The starting design was a 119-residue nanobody that sat with all three CDR loops against its target, a bacterial plasmid maintenance system killer protein. Every statement about structure or binding here comes from computation, not from experiment. Residues are numbered sequentially along each chain, without an antibody numbering scheme.

Target sequence: MSAPPFELLFTTEAEKVIVDLRSQQQFASKFKKVRKALRLLEQEGPRHPGSHSHDDKSVPGPEGATLWESYVENRTPSAWRIWWIYGPGEGQLTIVTIGPHP

Starting nanobody: QVQLQESGGGLVQAGGSLRLSCAASGTILIFQSMGWYRQAPGKQREWVAGISTTDITKYADFVKGRFTISRDNAKNTVFLQMNSLKPEDTAVYYCNRVRFNSGRAEGPWGKGTQVTVSS

Here is the predicted structure of the unmutated complex.
Amino acid sequence: MSAPPFELLFTTEAEKVIVDLRSQQQFASKFKKVRKALRLLEQEGPRHPGSHSHDDKSVPGPEGATLWESYVENRTPSAWRIWWIYGPGEGQLTIVTIGPHP
Amino acid sequence: QVQLQESGGGLVQAGGSLRLSCAASGTILIFQSMGWYRQAPGKQREWVAGISTTDITKYADFVKGRFTISRDNAKNTVFLQMNSLKPEDTAVYYCNRVRFNSGRAEGPWGKGTQVTVSS
């Protein structure tokens, strides 16, 4: 098992979301929360209690990998999450997408 | 393909300052951990500083306090502000993608930018 700090990798979808959040004033607060949540995953790891990470058994990740989700903000039904997978390399997390829970 | 171009080197007297730039094309740098490296003649290339995708910074022991790594994501550029330069800092400086935890470079090397510090 890899331990923090992790290296974060981003899919094209995740990159687009983050760029869009940064470019729009109405999302300035959300962007800050997303950056904070990403920093927590990077520096403390996905098992840190503040991330509230759990696997999403109902939706398989890319190439069949287990998809995990972590909260960006307080846990409400509409709270934004970061969806991610371990890997592809040792000590890496790949951020798949970010957004409100469907 | 990521293309990185270093600039901002030059000749400076000891105690002086330089600001190096690393401009990227073909990728958006905010999603990359980036590092600065240097290589003096006859020596191995060595890691100088790193900045993570979330802007956490780290420095080699020999440059702590004198150099500052930063990035301007609007310009897609990483910087190394070098103050209180010493003749020992004379080297070609390179930027590259980095495994932030180890300092290991992960991409191809550019031409670099020469920094020369006279005594």

In CDR1, binder Phe31 rested on target Phe10, Glu15, Ile18 and Val19. CDR2 lay along the target helix bearing Arg35, Leu38, Arg39, Glu42 and Gln43, where binder Asp55 formed a salt bridge with Arg35. CDR3 made hydrogen bonds to target Pro5, Glu7 and Glu90. Each round was compared with the template, the best design up to that point.

Round 1 introduced I28N/I30M in CDR1, and predicted affinity rose. Binder Ile30 had only grazed target Arg22, whereas Met30 packed against target Ile18, Arg22 and Phe31. Position 28 just brushed target Val19 both before and after. The reach of the flexible, nonpolar methionine was a plausible cause, although neither substitution was tested alone. This variant became the template.

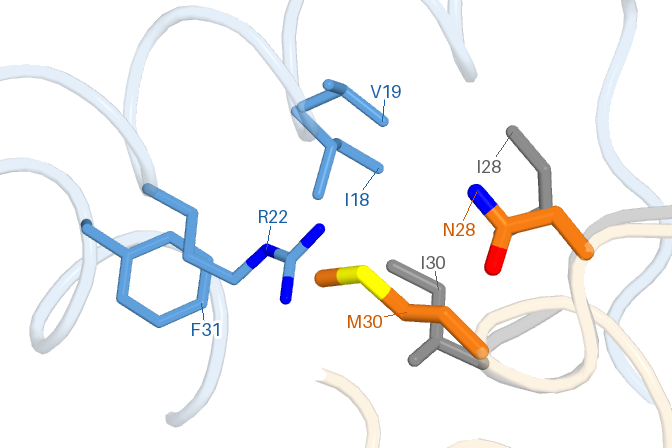
I28N/I30M near target Ile18, Val19, Arg22 and Phe31, with old side chains gray, new ones orange and target residues blue. Dashes in these pictures mark polar contacts in a single prediction; the text follows the consensus of the predictions, so the two can differ.

In round 2, F31A/N101V was computed to be favorable. Binder Ala31 kept the phenylalanine's contacts with target Glu15 and Ile18 but gave up Phe10 and Val19. Binder Val101 replaced the asparagine's hydrogen bond to target Pro5 with packing on Pro5 and Glu7, retaining its backbone bond to Glu7. Binder Asn28 and Met30 settled onto target Val19, and Met30 left target Phe31 while gaining a backbone bond to Arg22. Binder Ser52 and Thr54 lost their hydrogen bonds to target Glu42. Removing the ring may have let CDR1 sit closer to the helix. Both substitutions were carried forward.

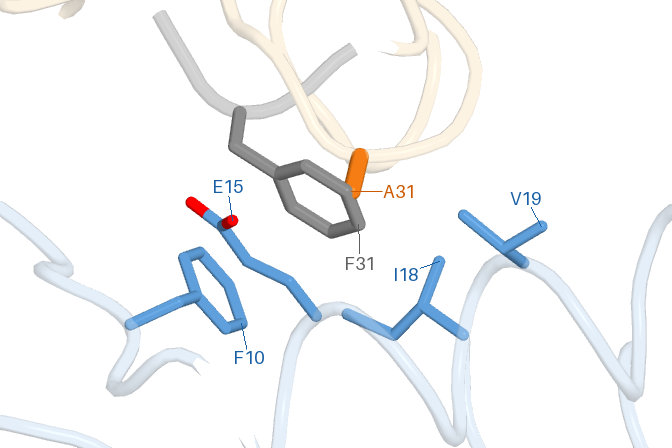
F31A with target Phe10, Glu15, Ile18 and Val19.

Computed binding went down sharply with R99Y/S102D in round 3. Binder Arg99 had lain against target Glu7 and Leu9, and binder Ser102 had made a backbone hydrogen bond to Glu7. No reliable pose emerged, so the new contacts were unknown. Removing a positive charge and adding a negative one beside that glutamate may have been costly.

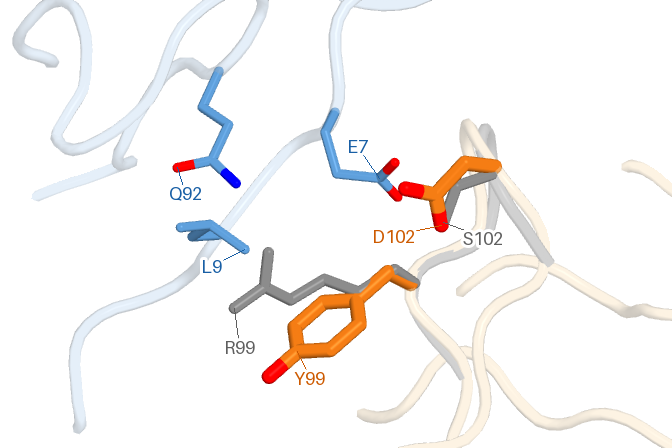
R99Y/S102D laid onto the template's pose, near target Glu7, Leu9 and Gln92.

Round 4 tried S52K/T54E, and predicted affinity fell steeply. Binder Ser52 had skimmed target Glu42, while binder Thr54 had packed on target Arg35, Leu38 and Arg39, with a backbone bond to Arg39. The new charges looked complementary to these neighbors, yet the nanobody could not be placed with confidence. The longer side chains may have lacked room.

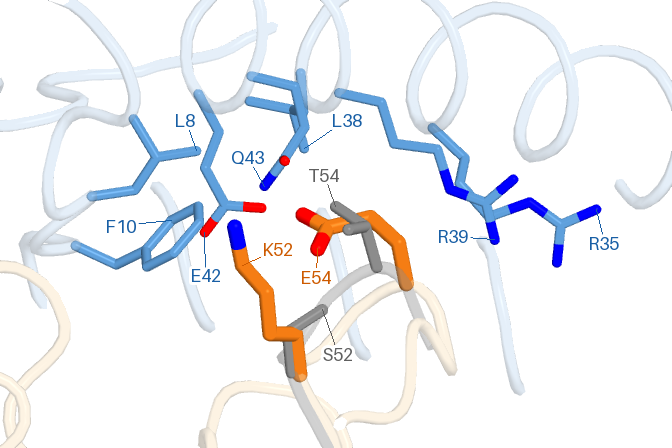
S52K/T54E laid onto the template's pose, near target Arg35, Leu38, Arg39 and Glu42.

M30F/I56P, in round 5, was computed to be strongly unfavorable and left the pose uncertain. Binder Met30 had lain across target Val19, Arg22 and Ser23, and binder Ile56 against target Arg39 and Gln43. A rigid ring might not follow the helix surface as methionine did, and proline could have distorted CDR2.

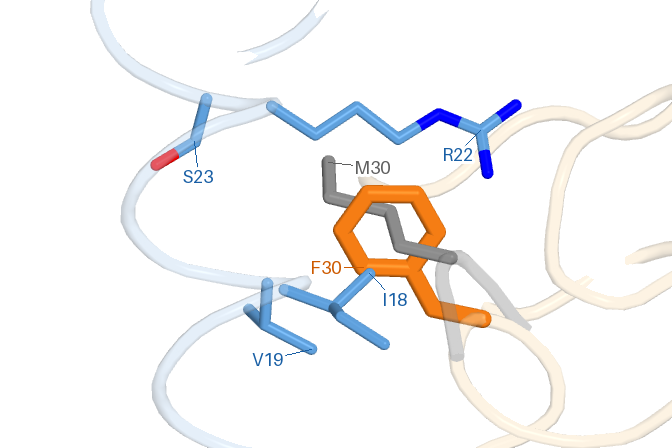
M30F with target Ile18, Val19, Arg22 and Ser23.

With S52G/T53V in round 6, computed binding went up. Binder Gly52 made no lasting contact where serine had skimmed target Glu42. Binder Val53, like the threonine, packed on target Phe10 and Ile18 and made a backbone bond to Arg22. Binder Phe100 gained packing on target Glu42, while Met30 lost its backbone bond to target Arg22 and Thr54 its packing on target Arg35. Exchanging a hydroxyl for a methyl at similar size probably suited the nonpolar patch, though glycine could also have contributed. This became the new template.

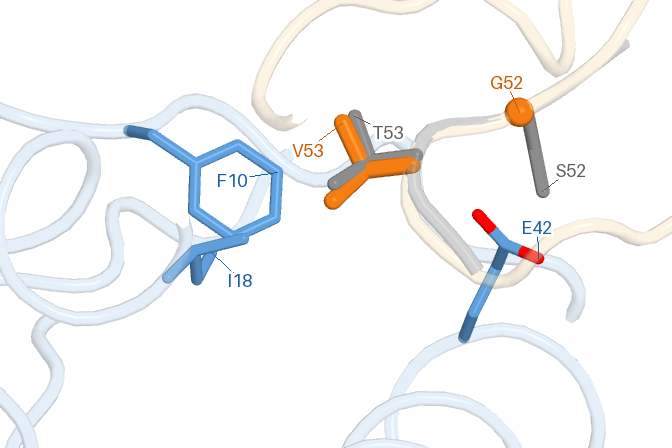
S52G/T53V with target Phe10, Ile18 and Glu42.

Round 7 made Q32K/S102P, and predicted affinity fell markedly. Binder Lys32 turned the glutamine's hydrogen bond to target Glu15 into a salt bridge with packing. However, binder Pro102 lost the serine's backbone bond to target Glu7, and neighboring Val101 lost both its own Glu7 bond and its Pro5 packing. Binder Phe100 moved from target Glu42 to Glu7, and Thr54 regained a hydrogen bond to Glu42. Proline, which restricts the backbone and lacks an amide hydrogen, probably disrupted CDR3's hold on the target strand.

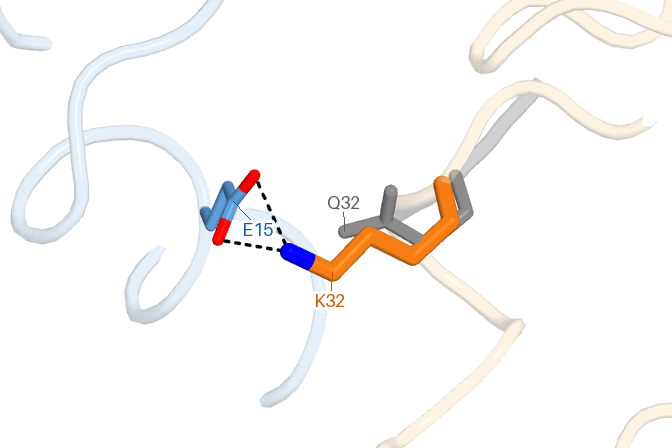
Q32K with target Glu15.

In round 8, A31L/R99K sent computed binding far down. Binder Leu31 added target Phe10 to the alanine's contacts, while Lys99 kept target Glu7 but lost Leu9. The pose shifted, and binder Val53 and Thr54 gained hydrogen bonds to target Glu42. CDR1 meanwhile lost the contacts of Asn28 with target Val19, Met30 with target Ser23 and Gln32 with target Glu15, suggesting that leucine pried the loop away.

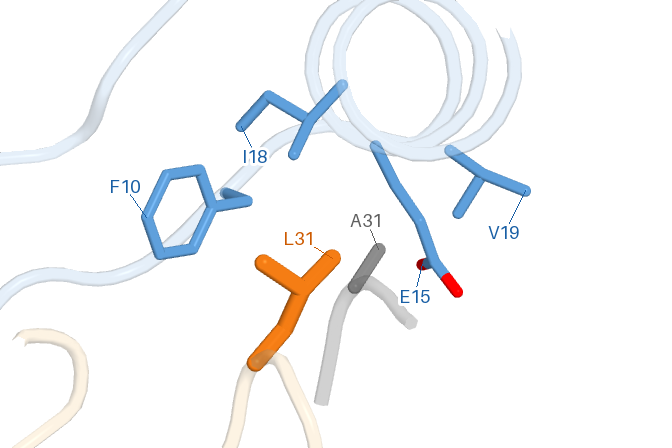
A31L with target Phe10, Glu15, Ile18 and Val19.

A31W/T54I was computed in round 9 to be highly unfavorable, with no dependable pose. Binder Ala31 had fitted against target Glu15 and Ile18, and Thr54 against target Leu38 and Arg39. Tryptophan probably overfilled the first site, and isoleucine added bulk and removed a hydroxyl at the second.

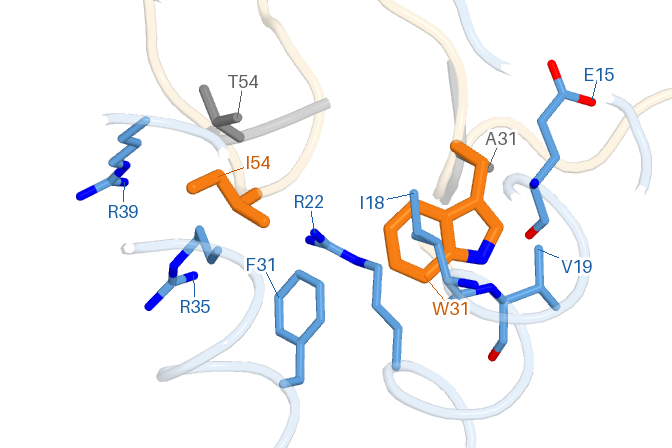
A31W/T54I laid onto the template's pose, near target Glu15, Ile18, Arg35 and Arg39.

Round 10 tested A31Y/F100L, and predicted affinity fell a long way. The pose was unresolved. Tyrosine put a ring back where binder Ala31 had met target Glu15 and Ile18, consistent with crowding there. Leucine also removed the flat face that binder Phe100 had offered target Glu42.

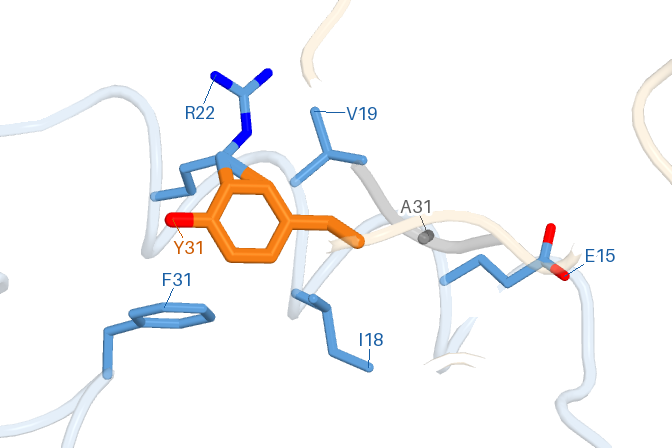
A31Y with target Glu15, Ile18, Val19 and Arg22.

For D55N/F100L in round 11, computed binding went down heavily, and no credible pose was found. Binder Asp55 had formed salt bridges with target Arg22 and Arg35, which neutral asparagine could not reproduce despite its similar shape. Because F100L recurred, the cost of losing that charge could not be isolated.

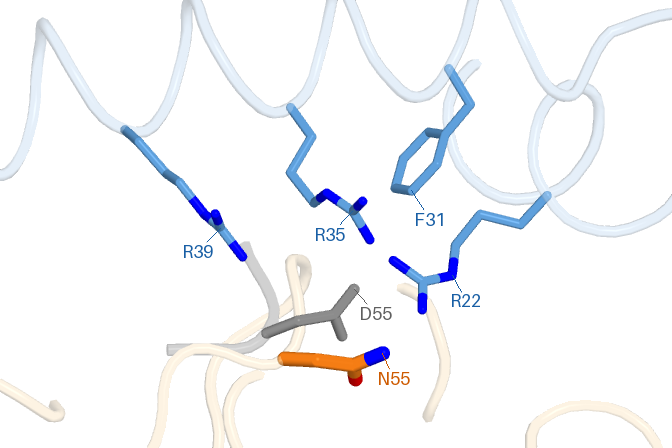
D55N laid onto the template's pose, near target Arg22, Phe31, Arg35 and Arg39.

Round 12 brought N28Y/S102M and a large fall in predicted affinity, with an uncertain pose. Binder Asn28 had packed on target Val19, and Ser102 had bonded to target Glu7 through its backbone. Both replacements were bulkier, but these contacts did not reveal which mattered.

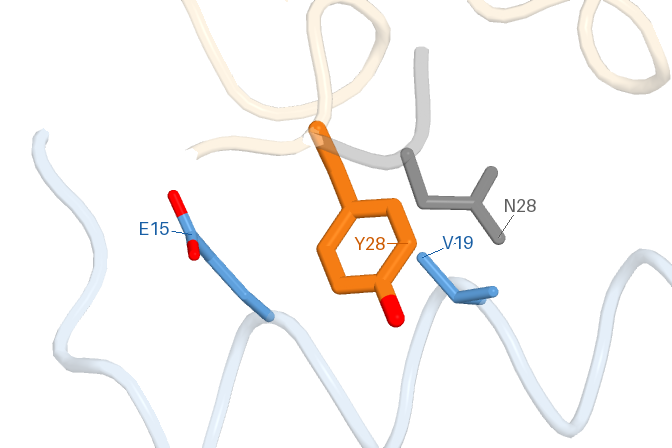
N28Y with target Glu15 and Val19.

In round 13, M30E/A31R was computed to be very unfavorable and could not be placed reliably. Binder Met30 and Ala31 had together covered target Ile18 and Val19. Although target Arg22 and Glu15 offered opposite charges nearby, burying two charged groups against that nonpolar surface was probably expensive.

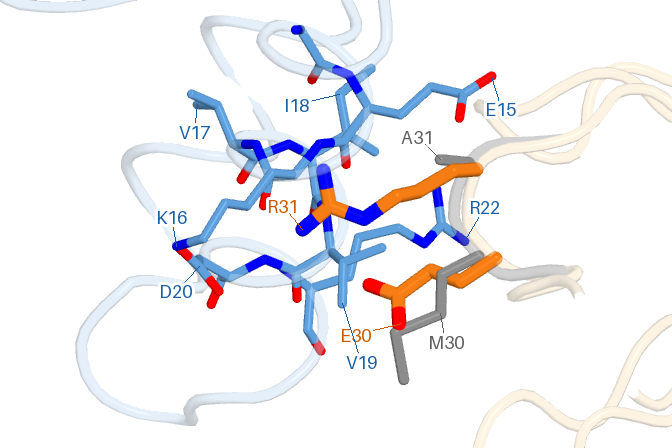
M30E/A31R laid onto the template's pose, near target Glu15, Ile18, Val19 and Arg22.

T54L/S102T followed in round 14, and computed binding went down severely, leaving no trustworthy pose. Leucine, like glutamate and isoleucine earlier, may have been too large for binder Thr54's place against target Leu38 and Arg39. Threonine at binder position 102 added a branch beside the backbone bond to target Glu7, which could also have interfered.

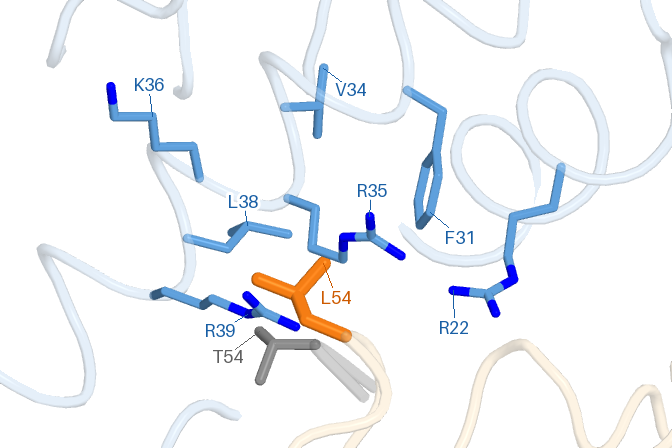
T54L laid onto the template's pose, near target Arg35, Leu38 and Arg39.

Predicted affinity fell greatly with M30Y/V53W in round 15, and the pose was in doubt. Binder Met30 had packed on target Val19, Arg22 and Ser23, and Val53 on target Phe10 and Ile18. Two large rings probably exceeded the space along this helix.

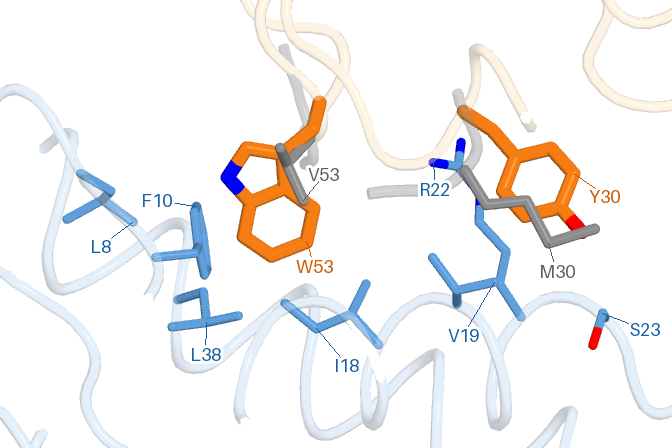
M30Y/V53W with target Phe10, Ile18, Val19, Arg22 and Ser23.

Round 16 substituted N28D/F100W, which was computed to be strongly unfavorable and gave no settled pose. Aspartate added charge where binder Asn28 had touched nonpolar target Val19. Tryptophan enlarged binder Phe100, which had spanned target Glu7 and Glu42. Either could have upset the fit.

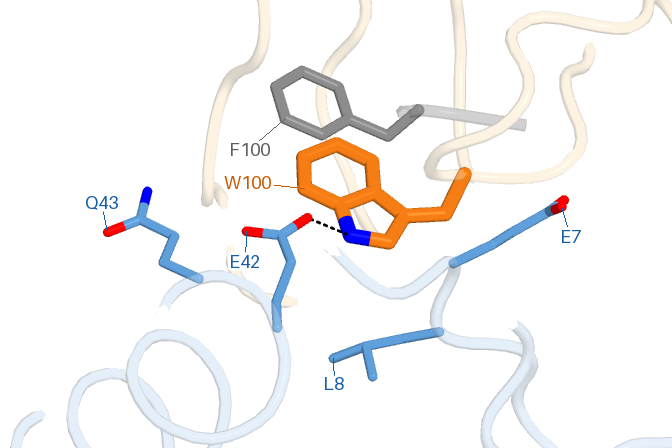
F100W with target Glu7, Leu8, Glu42 and Gln43.

With V53L/F100E in round 17, computed binding went far down and the pose was again unclear. Glutamate at binder position 100 would face likely repulsion from target Glu7 and Glu42. Leucine remained nonpolar but may have been too long for binder Val53's seat on target Phe10 and Ile18.

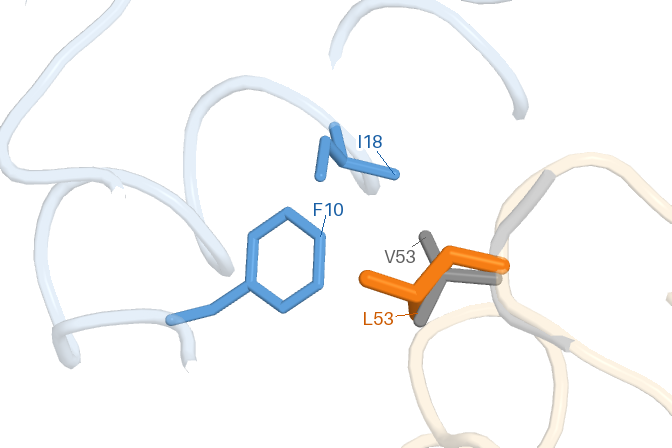
V53L laid onto the template's pose, near target Phe10 and Ile18.

In round 18, R99K/V101L was computed to be unfavorable. Binder Leu101 kept the valine's contacts and added target Phe6, but Lys99 again lost target Leu9. Binder Phe100 also left target Glu42, and Ser102 lost its backbone bond to target Glu7. One extra contact apparently did not offset a loosened CDR3.

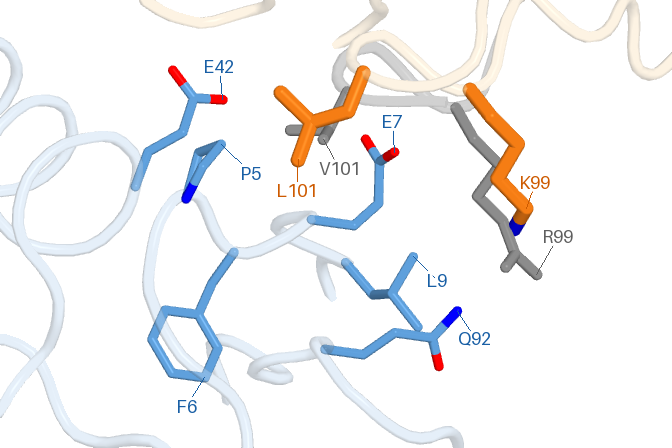
R99K/V101L with target Pro5, Phe6, Glu7, Leu9 and Glu42.

The round 6 template, carrying I28N/I30M/F31A/S52G/T53V/N101V, remained the best design. Its predicted affinity was far above that of the start, and its interface was modelled with confidence, although framework Arg71 of the binder lay close to the like-charged target Arg22.

Final nanobody: QVQLQESGGGLVQAGGSLRLSCAASGTNLMAQSMGWYRQAPGKQREWVAGIGVTDITKYADFVKGRFTISRDNAKNTVFLQMNSLKPEDTAVYYCNRVRFVSGRAEGPWGKGTQVTVSS

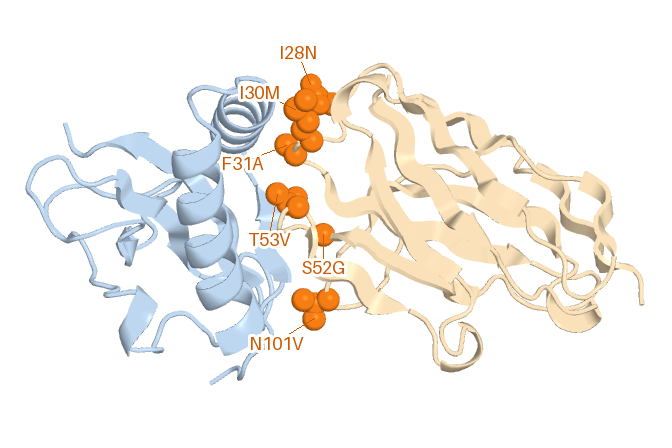
The final complex, with the target pale blue, the binder pale orange and side chains that differ from the start as orange spheres.

Overall, the predictions favored a close fit of modestly sized side chains. Along the target helix from Glu15 to Ser23, that meant flexible Met30, small Ala31 and hydrogen-bonding Gln32 on the binder, with compact, nonpolar Val53 on target Phe10 and Ile18. At the second helix, the favored design placed small Thr54 on target Leu38 and Arg39, Ile56 on target Arg39 and Gln43, and acidic Asp55 between target Arg22 and Arg35. Target Glu7 was held by backbone bonds from binder Phe100, Val101 and Ser102, while the binder's long Arg99 reached target Leu9 and its aromatic Phe100 met target Glu42. Since substitutions always came in pairs, these preferences remained inferences. The predictions argued against rings at binder position 30, added bulk at 31, 53 or 54, proline in the contacting loops, and acidic side chains near target Glu7 and Glu42.